# Mutational analysis of a minibinder against a dihydropteridine diphosphokinase

The target was 2-amino-4-hydroxy-6-hydroxymethyldihydropteridine diphosphokinase from Chloroflexota.

Target sequence: MATIYISLGSNQGDLLYNLQRAKEVLQHRQWVVLDVCSPIYVSEPWGKINQPWFLNQVCRAQTELSPRALIRFFRAIEYDMGRRHDEEERWGPRIIDIDLLDYDGRVEKDHIVEVPHPRLHERRFVLVPLNDIAPDWRHPVLGKTAAELLAACPDTSKVHPL

Starting binder sequence: SDEQWEEAAKLFQQELKRAMEEIVKKYPGVLKGVYEEVEAGIDAEELYEKEQELLEKYKDDPELVYLLKYFFSLAVVYQEVKRKRRERQAARRQ

Computed backbone of the complex, before any changes:
Amino acid sequence: MATIYISLGSNQGDLLYNLQRAKEVLQHRQWVVLDVCSPIYVSEPWGKINQPWFLNQVCRAQTELSPRALIRFFRAIEYDMGRRHDEEERWGPRIIDIDLLDYDGRVEKDHIVEVPHPRLHERRFVLVPLNDIAPDWRHPVLGKTAAELLAACPDTSKVHPL
Amino acid sequence: SDEQWEEAAKLFQQELKRAMEEIVKKYPGVLKGVYEEVEAGIDAEELYEKEQELLEKYKDDPELVYLLKYFFSLAVVYQEVKRKRRERQAARRQ
């Protein structure tokens, strides 16, 4: 049983439904058991710039799947949800992003797996919700907590609760 | 539990078969023998190489690429679940 952190994101279609559906599929048959999830956060367009809404959430979970199998499970969910979005038998774009942030503090990189996530420390939309549920989580490479990473994050993107 | 892993293996097998059947229906011959190799326990690197070969071969057909990515993602998960079930069964016999 491994403790993991995952990032969920959606910016197309029914964003709230997409996040909720992804969490339901992840937990189906207890392959991934969600322990706690952050509030849902939003990135808003700057002033007069027309940009798509993005909703983000971070969850801590438990799994017996290896990092490789877990990432492929995430991709299977992303691909399956993308197909259901196109009800006219046309392929739609990906409507949900599911990323592995941390897997039991392991450091691994191969053609499928990279843990900890290589850019989590550069992304406010990850660090803000991660800090909500695990401010004391320590990055296994950088040695800094989620709170310290957020305070030092160069990303100035606006991120606020939904 | 051993029952959870047995159930998981069955469910991933069902999902994998459905994904295969969709590809076979629309694109007969593309997956020739791959499902059987997954059931037989194909090596993980060999499975990855087969995936990359098919994705490159059919890169100009986005629907097929999408279906292949879905199938191979399920295949990797299914192989993992089968391996863990076998390991648990072996541990119980000792």
């Amino acid at each position: 049983m491994a403790t993991i952190y995952i990032s969920l994101g959606s910016n197309q279609g029914d964003l709230l439904y997409n996040l909720q559906r992804a969490k339901e599929v992840l937990q189906h048959r207890q392959w991934v058991v969600l322990d706690v999830c952050s509030p849902i956060y939003v990135s808003e367009p700057w002033g007069k710039i027309n940009q798509p809404w993005f909703l983000n959430q971070v969850c801590r979970a438990q799994t017996e799947l290896s990092p490789r199998a877990l990432i492929r499970f995430f991709r299977a969910i992303e691909y399956d949800m993308g197909r259901r979005h196109d009800e006219e038998e046309r392929w739609g774009p990906r409507i949900i992003d599911i990323d592995l942030l941390d897997y039991d503090g392991r450091v691994e990189k191969d053609h499928i797996v990279e843990v900890p996530h290589p850019r989590l420390h550069e992304r406010r939309f990850v660090l803000v919700p991660l800090n909500d549920i695990a401010p004391d989580w320590r990055h296994p490479v950088l040695g800094k907590t989620a709170a310290e990473l957020l305070a030092a994050c160069p990303d100035t993107s606006k991120v606020h609760p939904l | 539990s051993d029952e959870q892993w047995e159930e998981a293996a069955k469910l991933f097998q069902q999902e994998l078969k459905r994904a295969m059947e969709e590809i076979v229906k629309k694109y007969p011959g593309v997956l020739k023998g791959v499902y059987e190799e997954v059931e037989a326990g194909i090596d993980a690197e060999e499975l990855y190489e087969k995936e990359q070969e098919l994705l490159e071969k059919y890169k100009d057909d986005p629907e097929l690429v999408y279906l292949l990515k879905y199938f191979f993602s399920l295949a990797v998960v299914y192989q993992e679940v089968k391996r863990k079930r076998r390991e648990r069964q072996a541990a119980r016999r000792q």

All structures and binding effects described here are computed predictions, not experimental measurements.

## 1. Position 44

Lysine in place of Ala44, in the binder's helix 3, was predicted to weaken binding greatly. Alanine had only grazed target Arg68, and the variant could not be placed reliably on the target. A long, positive side chain beside that arginine may have caused crowding or repulsion. The starting design remained the template, the best design so far and the basis for the next variant.

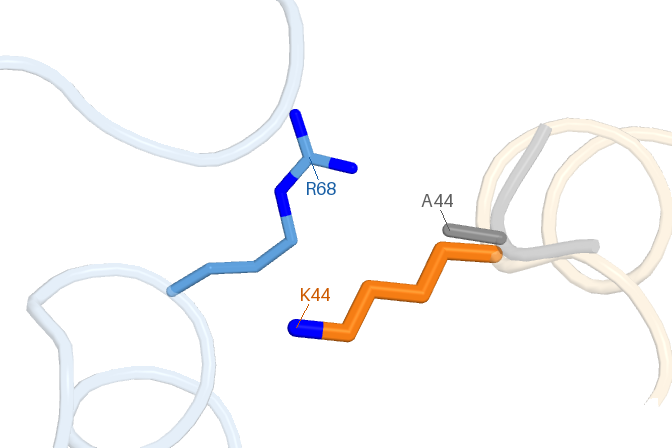
Lysine (orange) in place of binder Ala44 (gray), with target Arg68 (blue). Here and below, any dashes link polar atoms that lie close in one sampled model; some don't hold up in repeat predictions, and the text doesn't count them.

## 2. Positions 63 and 70

Leucine in place of Glu63 and phenylalanine in place of Tyr70, both in helix 4, left predicted affinity essentially unchanged. Leu63 kept the contact with target Trp91 and also reached Arg90. Like tyrosine, Phe70 lay against target Ala76, Tyr79, Asp80 and Arg83, suggesting that this packing did not need the hydroxyl. Neither mutation was kept.

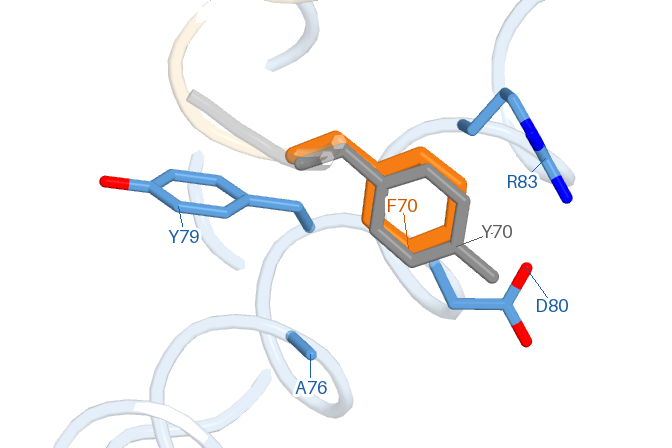
Phenylalanine in place of binder Tyr70, with target Ala76, Tyr79, Asp80 and Arg83.

## 3. Position 11

Tyrosine in place of Leu11, in helix 1, was expected to enhance affinity. Leucine had rested against target Arg29, whereas the larger ring also reached Trp31, probably covering this loop more fully. Nearby, binder Gln4 gained a hydrogen bond to the backbone of target Gln30, and binder Trp5 met target Leu65. This variant became the template.

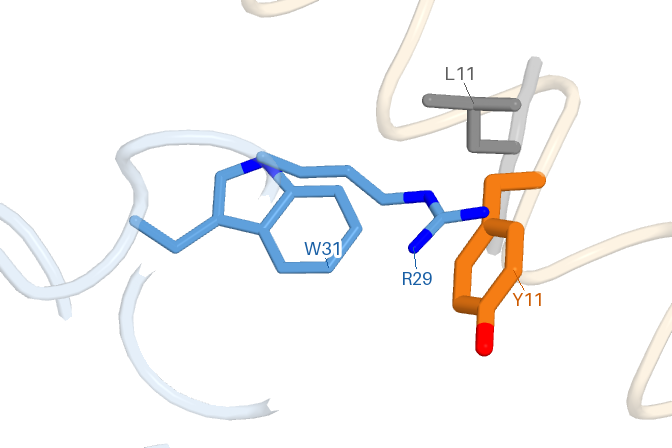
Tyrosine in place of binder Leu11, with target Arg29 and Trp31.

## 4. Position 80

Methionine in place of Glu80, in helix 4, was computed to be highly unfavorable and was discarded. Glutamate had hydrogen-bonded to both the side chain and backbone of target Ser66 while touching Ala69. Methionine is a poor hydrogen-bond partner, which may explain why no dependable binding mode emerged.

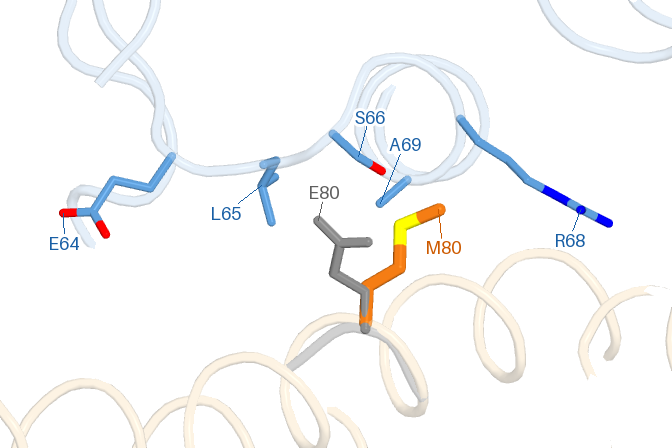
Methionine in place of binder Glu80, overlaid on the template's pose, with target Glu64, Ser66, Arg68 and Ala69.

## 5. Positions 48 and 63

The calculation strongly disfavored lysine in place of Tyr48 combined with aspartate in place of Glu63, and the template stood. Tyr48, in helix 3, had covered target His111 and Ile112, while Glu63 only brushed Trp91. The variant's placement was uncertain. Loss of the aromatic packing was a plausible cause, although neither mutation was tested alone.

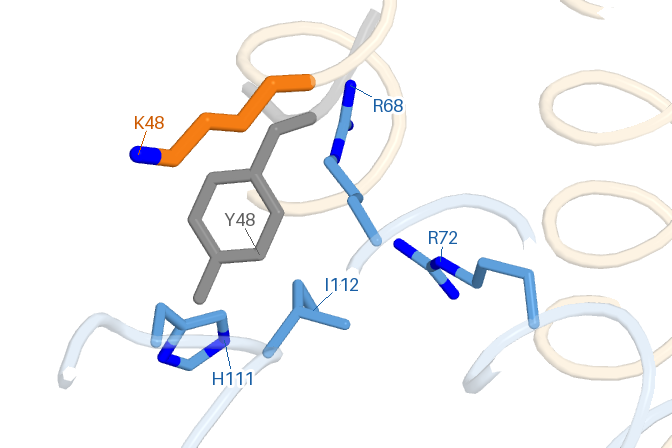
Lysine in place of binder Tyr48, with target Arg68, Arg72, His111 and Ile112.

## 6. Positions 11 and 32

Leucine in place of Tyr11, with glycine in place of Lys32, was expected to reduce affinity. The restored leucine touched target Arg29 but no longer Trp31, and binder position 32, in a loop, made no lasting contact in either form. The result agreed with the benefit of tyrosine in variant 3, though glycine may also have contributed. The template was retained.

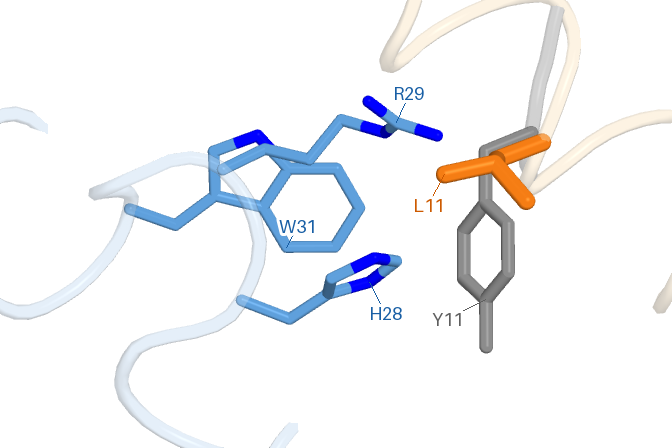
Leucine in place of binder Tyr11, with target His28, Arg29 and Trp31.

## 7. Position 84

Histidine in place of Lys84, in helix 4, was predicted to weaken binding sharply and was not adopted. Lysine had donated a hydrogen bond to the backbone of target Glu64, a residue that the shorter histidine scarcely reached. Backbone hydrogen bonds from binder Gln4 to target Gln30 and binder Glu80 to target Ser66 also disappeared, suggesting that the lysine steadied the surrounding interface.

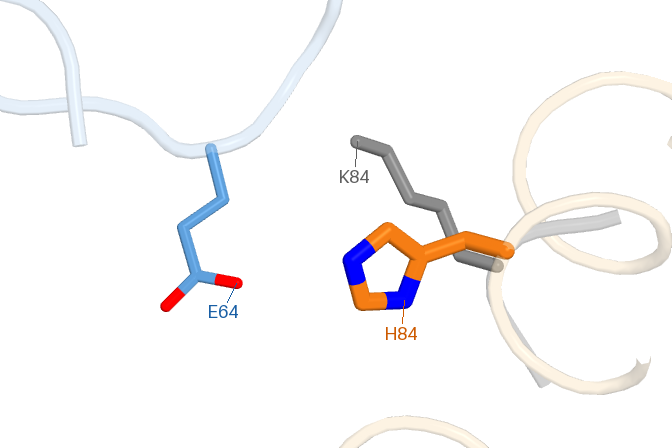
Histidine in place of binder Lys84, with target Glu64.

## 8. Position 51

Aspartate in place of Glu51, in helix 3, was expected to hurt binding severely. Glutamate had formed a salt bridge with target Arg72, and the variant yielded no convincing complex. Because aspartate keeps the charge but is one carbon shorter, reach appeared to matter here. Glu51 stayed.

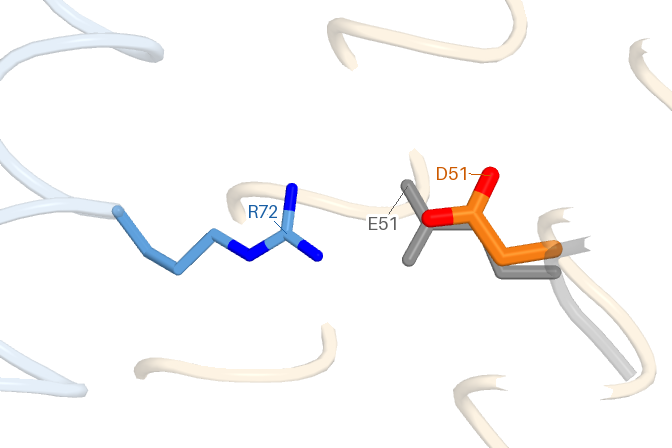
Aspartate in place of binder Glu51, with target Arg72.

## 9. Positions 51 and 70

Alanine in place of Glu51, together with histidine in place of Tyr70, was computed to be very unfavorable, leaving the template unchanged. Alanine could not form the salt bridge to target Arg72, and histidine offered a smaller, more polar ring where tyrosine had met target Ala76, Tyr79 and Asp80. The complex was not reliably modelled, and either mutation could have been responsible.

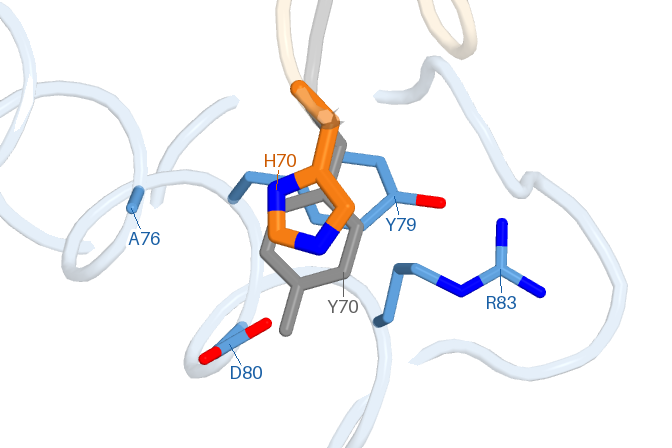
Histidine in place of binder Tyr70, with target Ala76, Tyr79, Asp80 and Arg83.

## 10. Positions 22 and 80

A large drop in affinity was predicted for glutamine in place of Glu22 with methionine in place of Glu80, and both were dropped. Glutamine removed the charge that paired helix 1 with target Arg83, while methionine gave up the hydrogen bonds to target Ser66. No clear binding mode was found, but Met80 alone had done the same in variant 4, so the effect of Gln22 remained unknown.

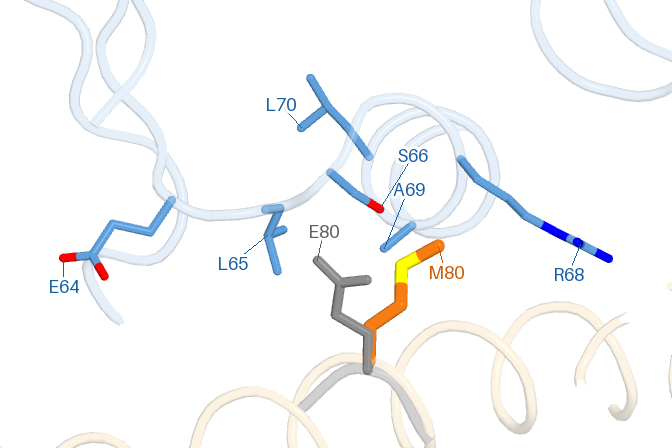
Methionine in place of binder Glu80, overlaid on the template's pose, with target Glu64, Ser66, Arg68 and Ala69.

## 11. Position 70

Leucine in place of Tyr70 was disfavored by the calculation. It still contacted target Ala76 and Tyr79 but fell short of Asp80, despite a hydrogen bond gained elsewhere between binder Trp5 and target Glu64. A broad ring probably covered this target helix better than a branched side chain, and tyrosine was kept.

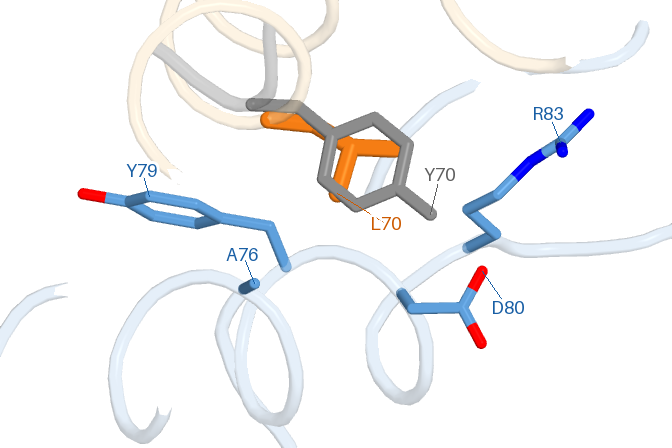
Leucine in place of binder Tyr70, with target Ala76, Tyr79, Asp80 and Arg83.

## 12. Positions 51 and 69

Arginines in place of Glu51 and Lys69 were predicted to weaken binding substantially, and neither was retained. The first set a positive charge opposite target Arg72, while the second conserved the charge of a helix 4 residue lying against target Tyr79. The variant's position on the target was unresolved. Charge reversal was the likelier cause, given variant 8, but was not isolated.

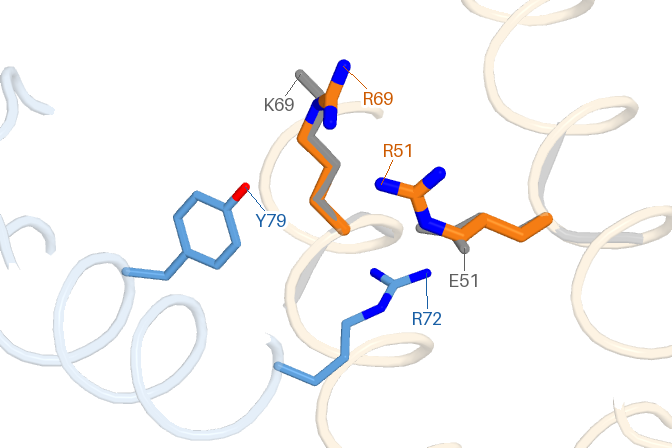
Arginines in place of binder Lys69 and Glu51, overlaid on the template's pose, with target Arg72 and Tyr79.

## 13. Positions 11 and 70

Phenylalanine in place of Tyr11, paired with leucine in place of Tyr70, was expected to reduce affinity markedly. Phe11 held target Trp31 but lost Arg29, and Leu70 again missed target Asp80. The predicted penalty exceeded that of Leu70 alone, suggesting a role for the Tyr11 hydroxyl. Both tyrosines remained in the template.

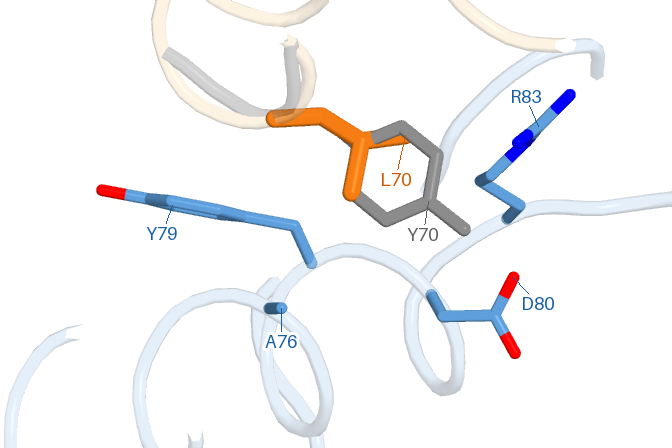
Leucine in place of binder Tyr70, with target Ala76, Tyr79, Asp80 and Arg83.

## 14. Positions 67 and 69

Methionine in place of Leu67 and glutamate in place of Lys69, both in helix 4, were predicted to strengthen binding. Met67 lightly touched target Trp91, whereas leucine had made no persistent contact. Glu69 preserved the packing against target Tyr79 and added a hydrogen bond to it, although binder Tyr66 lost contact with target Arg83. Removing a positive charge near this arginine-rich surface may also have helped. The two effects could not be separated, and both mutations entered the template.

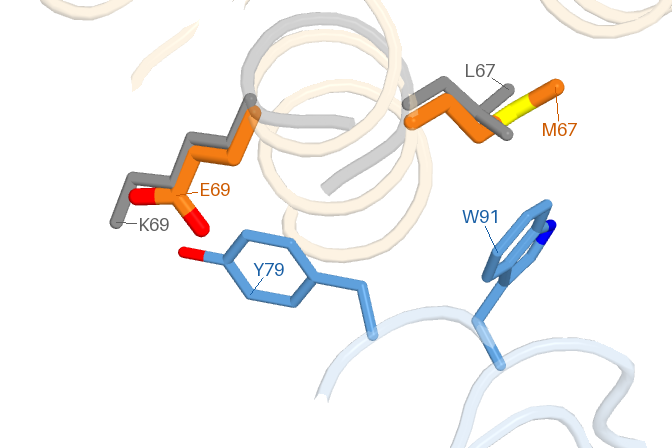
Glutamate in place of binder Lys69 and methionine in place of Leu67, with target Tyr79 and Trp91.

## 15. Positions 4 and 80

Leucine in place of Gln4 with asparagine in place of Glu80 was strongly disfavored by the calculation and set aside. In helix 1, glutamine had skimmed target Arg29, Gln30 and Trp31, and leucine skimmed only Arg29 and Gln30. Asn80 retained the hydrogen bond to the side chain of target Ser66 but lost that to its backbone. A shorter, neutral residue may have anchored this site poorly, though Leu4 could have shared the cost.

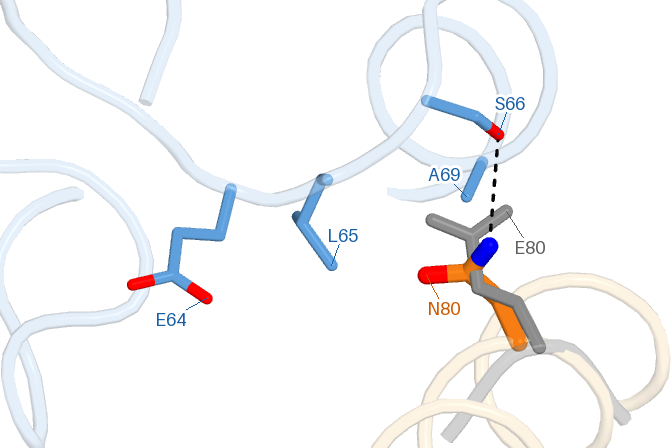
Asparagine in place of binder Glu80, with target Glu64, Leu65, Ser66 and Ala69.

## 16. Positions 4 and 22

Phenylalanine in place of Gln4 and aspartate in place of Glu22 were together expected to hurt binding considerably, so the template was unchanged. Phe4 replaced glancing contacts with packing against target Trp31 and Glu64, and Asp22 kept the salt bridge to target Arg83. Binder Val77 reached target Ala69, while binder Lys84 lost its hydrogen bond to the backbone of target Glu64. That loss echoed variant 7, but the contacts did not clearly explain so large a penalty.

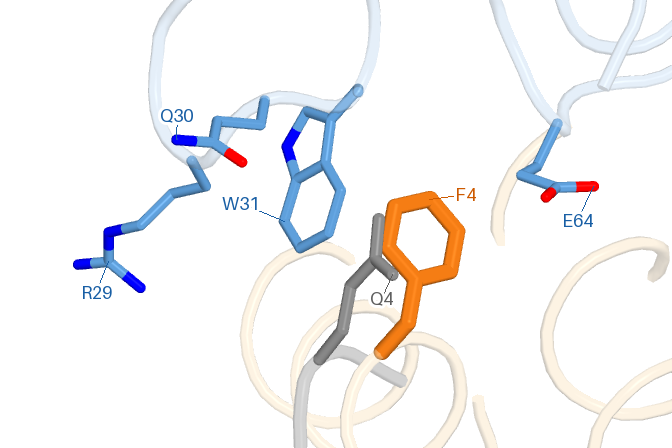
Phenylalanine in place of binder Gln4, with target Arg29, Gln30, Trp31 and Glu64.

## 17. Positions 70 and 72

Phenylalanine in place of Tyr70 plus lysine in place of Phe72, in helix 4, was computed to be highly unfavorable and was not carried forward. Binder Phe72 had only just touched target Arg72, and the variant could not be positioned with confidence. Since Phe70 had appeared tolerated in variant 2, the lysine was the more probable cause, perhaps by repelling that arginine or disturbing the binder's own packing.

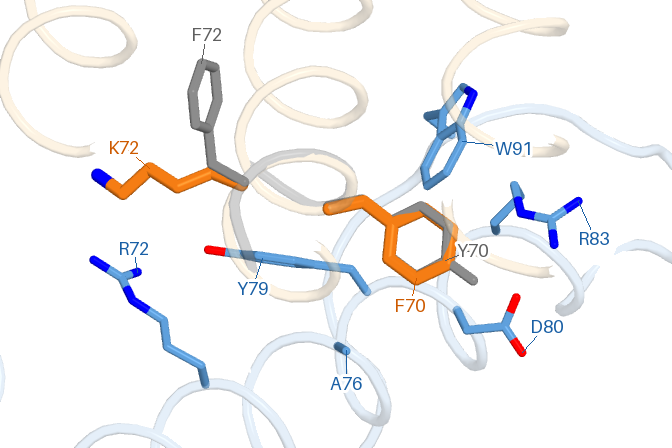
Phenylalanine in place of binder Tyr70 and lysine in place of Phe72, with target Arg72, Ala76, Tyr79 and Asp80.

## 18. Positions 4 and 69

Tyrosine in place of Gln4 with alanine in place of Glu69 was expected to enhance affinity, and this variant became the template. Tyr4 settled against target Trp31 and Glu64, while Ala69 still touched target Tyr79 without the hydrogen bond. Binder Tyr11 extended to target His28, and binder Tyr66 to target Gly92 and Pro93. Binder Tyr48 lost target Ile112, and binder Tyr66 and Glu80 lost their hydrogen bonds to the target backbone.

Broader packing may have outweighed these losses. However, Phe4 had made the same contacts as Tyr4 in the disfavored variant 16, so the gain could not be assigned to that ring alone.

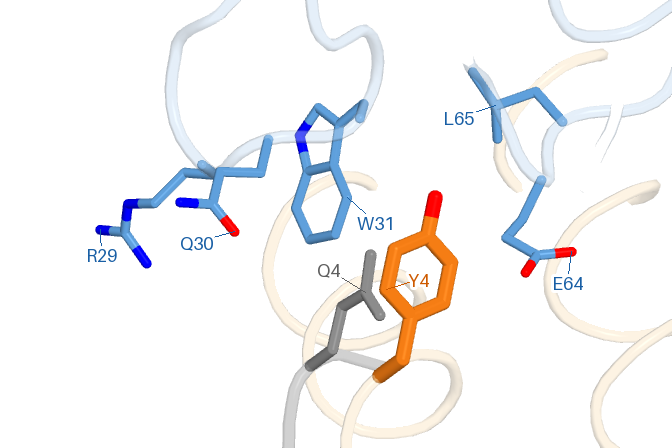
Tyrosine in place of binder Gln4, with target Arg29, Gln30, Trp31, Glu64 and Leu65.

## Final design and interface preferences

Variant 18 was the best overall, differing from the start by Tyr4, Tyr11, Met67 and Ala69. Its interface was modelled with confidence, and it was predicted to bind far more strongly than the starting design.

Final binder sequence: SDEYWEEAAKYFQQELKRAMEEIVKKYPGVLKGVYEEVEAGIDAEELYEKEQELLEKYKDDPELVYMLAYFFSLAVVYQEVKRKRRERQAARRQ

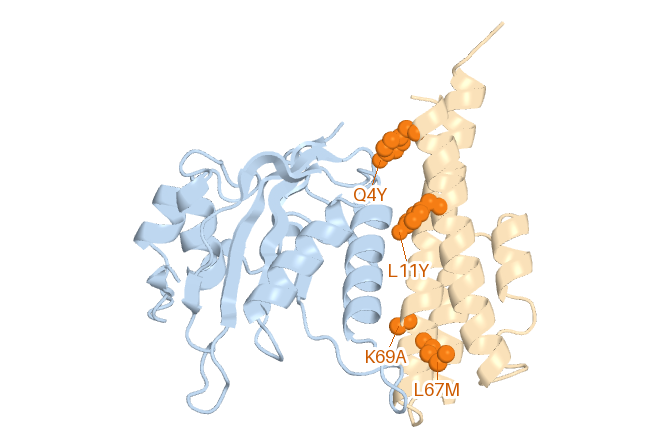
The final complex, with the target in pale blue, the binder in pale orange and side chains differing from the start as orange spheres.

The predictions favored aromatic residues on binder helix 1 around target Trp31, most clearly Tyr11, with Tyr4 and Phe12 alongside. Binder position 70 suited tyrosine, or apparently phenylalanine, against target Ala76, Tyr79 and Asp80. Binder Tyr48 covered target His111, and binder Tyr66 and Met67 met target Trp91. Position 69 accommodated a small side chain.

Polar anchors appeared to need length as well as charge. The calculation favored binder Glu51 opposite target Arg72, and binder Glu80 at target Ser66, where it finally also formed a salt bridge with Arg68. Binder Glu7 and Glu22 paired with target Arg29 and Arg83. Lysine was preferred to histidine at binder position 84, although its hydrogen bond was absent from the final model.

The predictions argued against shortening or neutralizing the binder's glutamates at 51 and 80, putting leucine at 11 or 70, and introducing positive charge near target Arg68 and Arg72.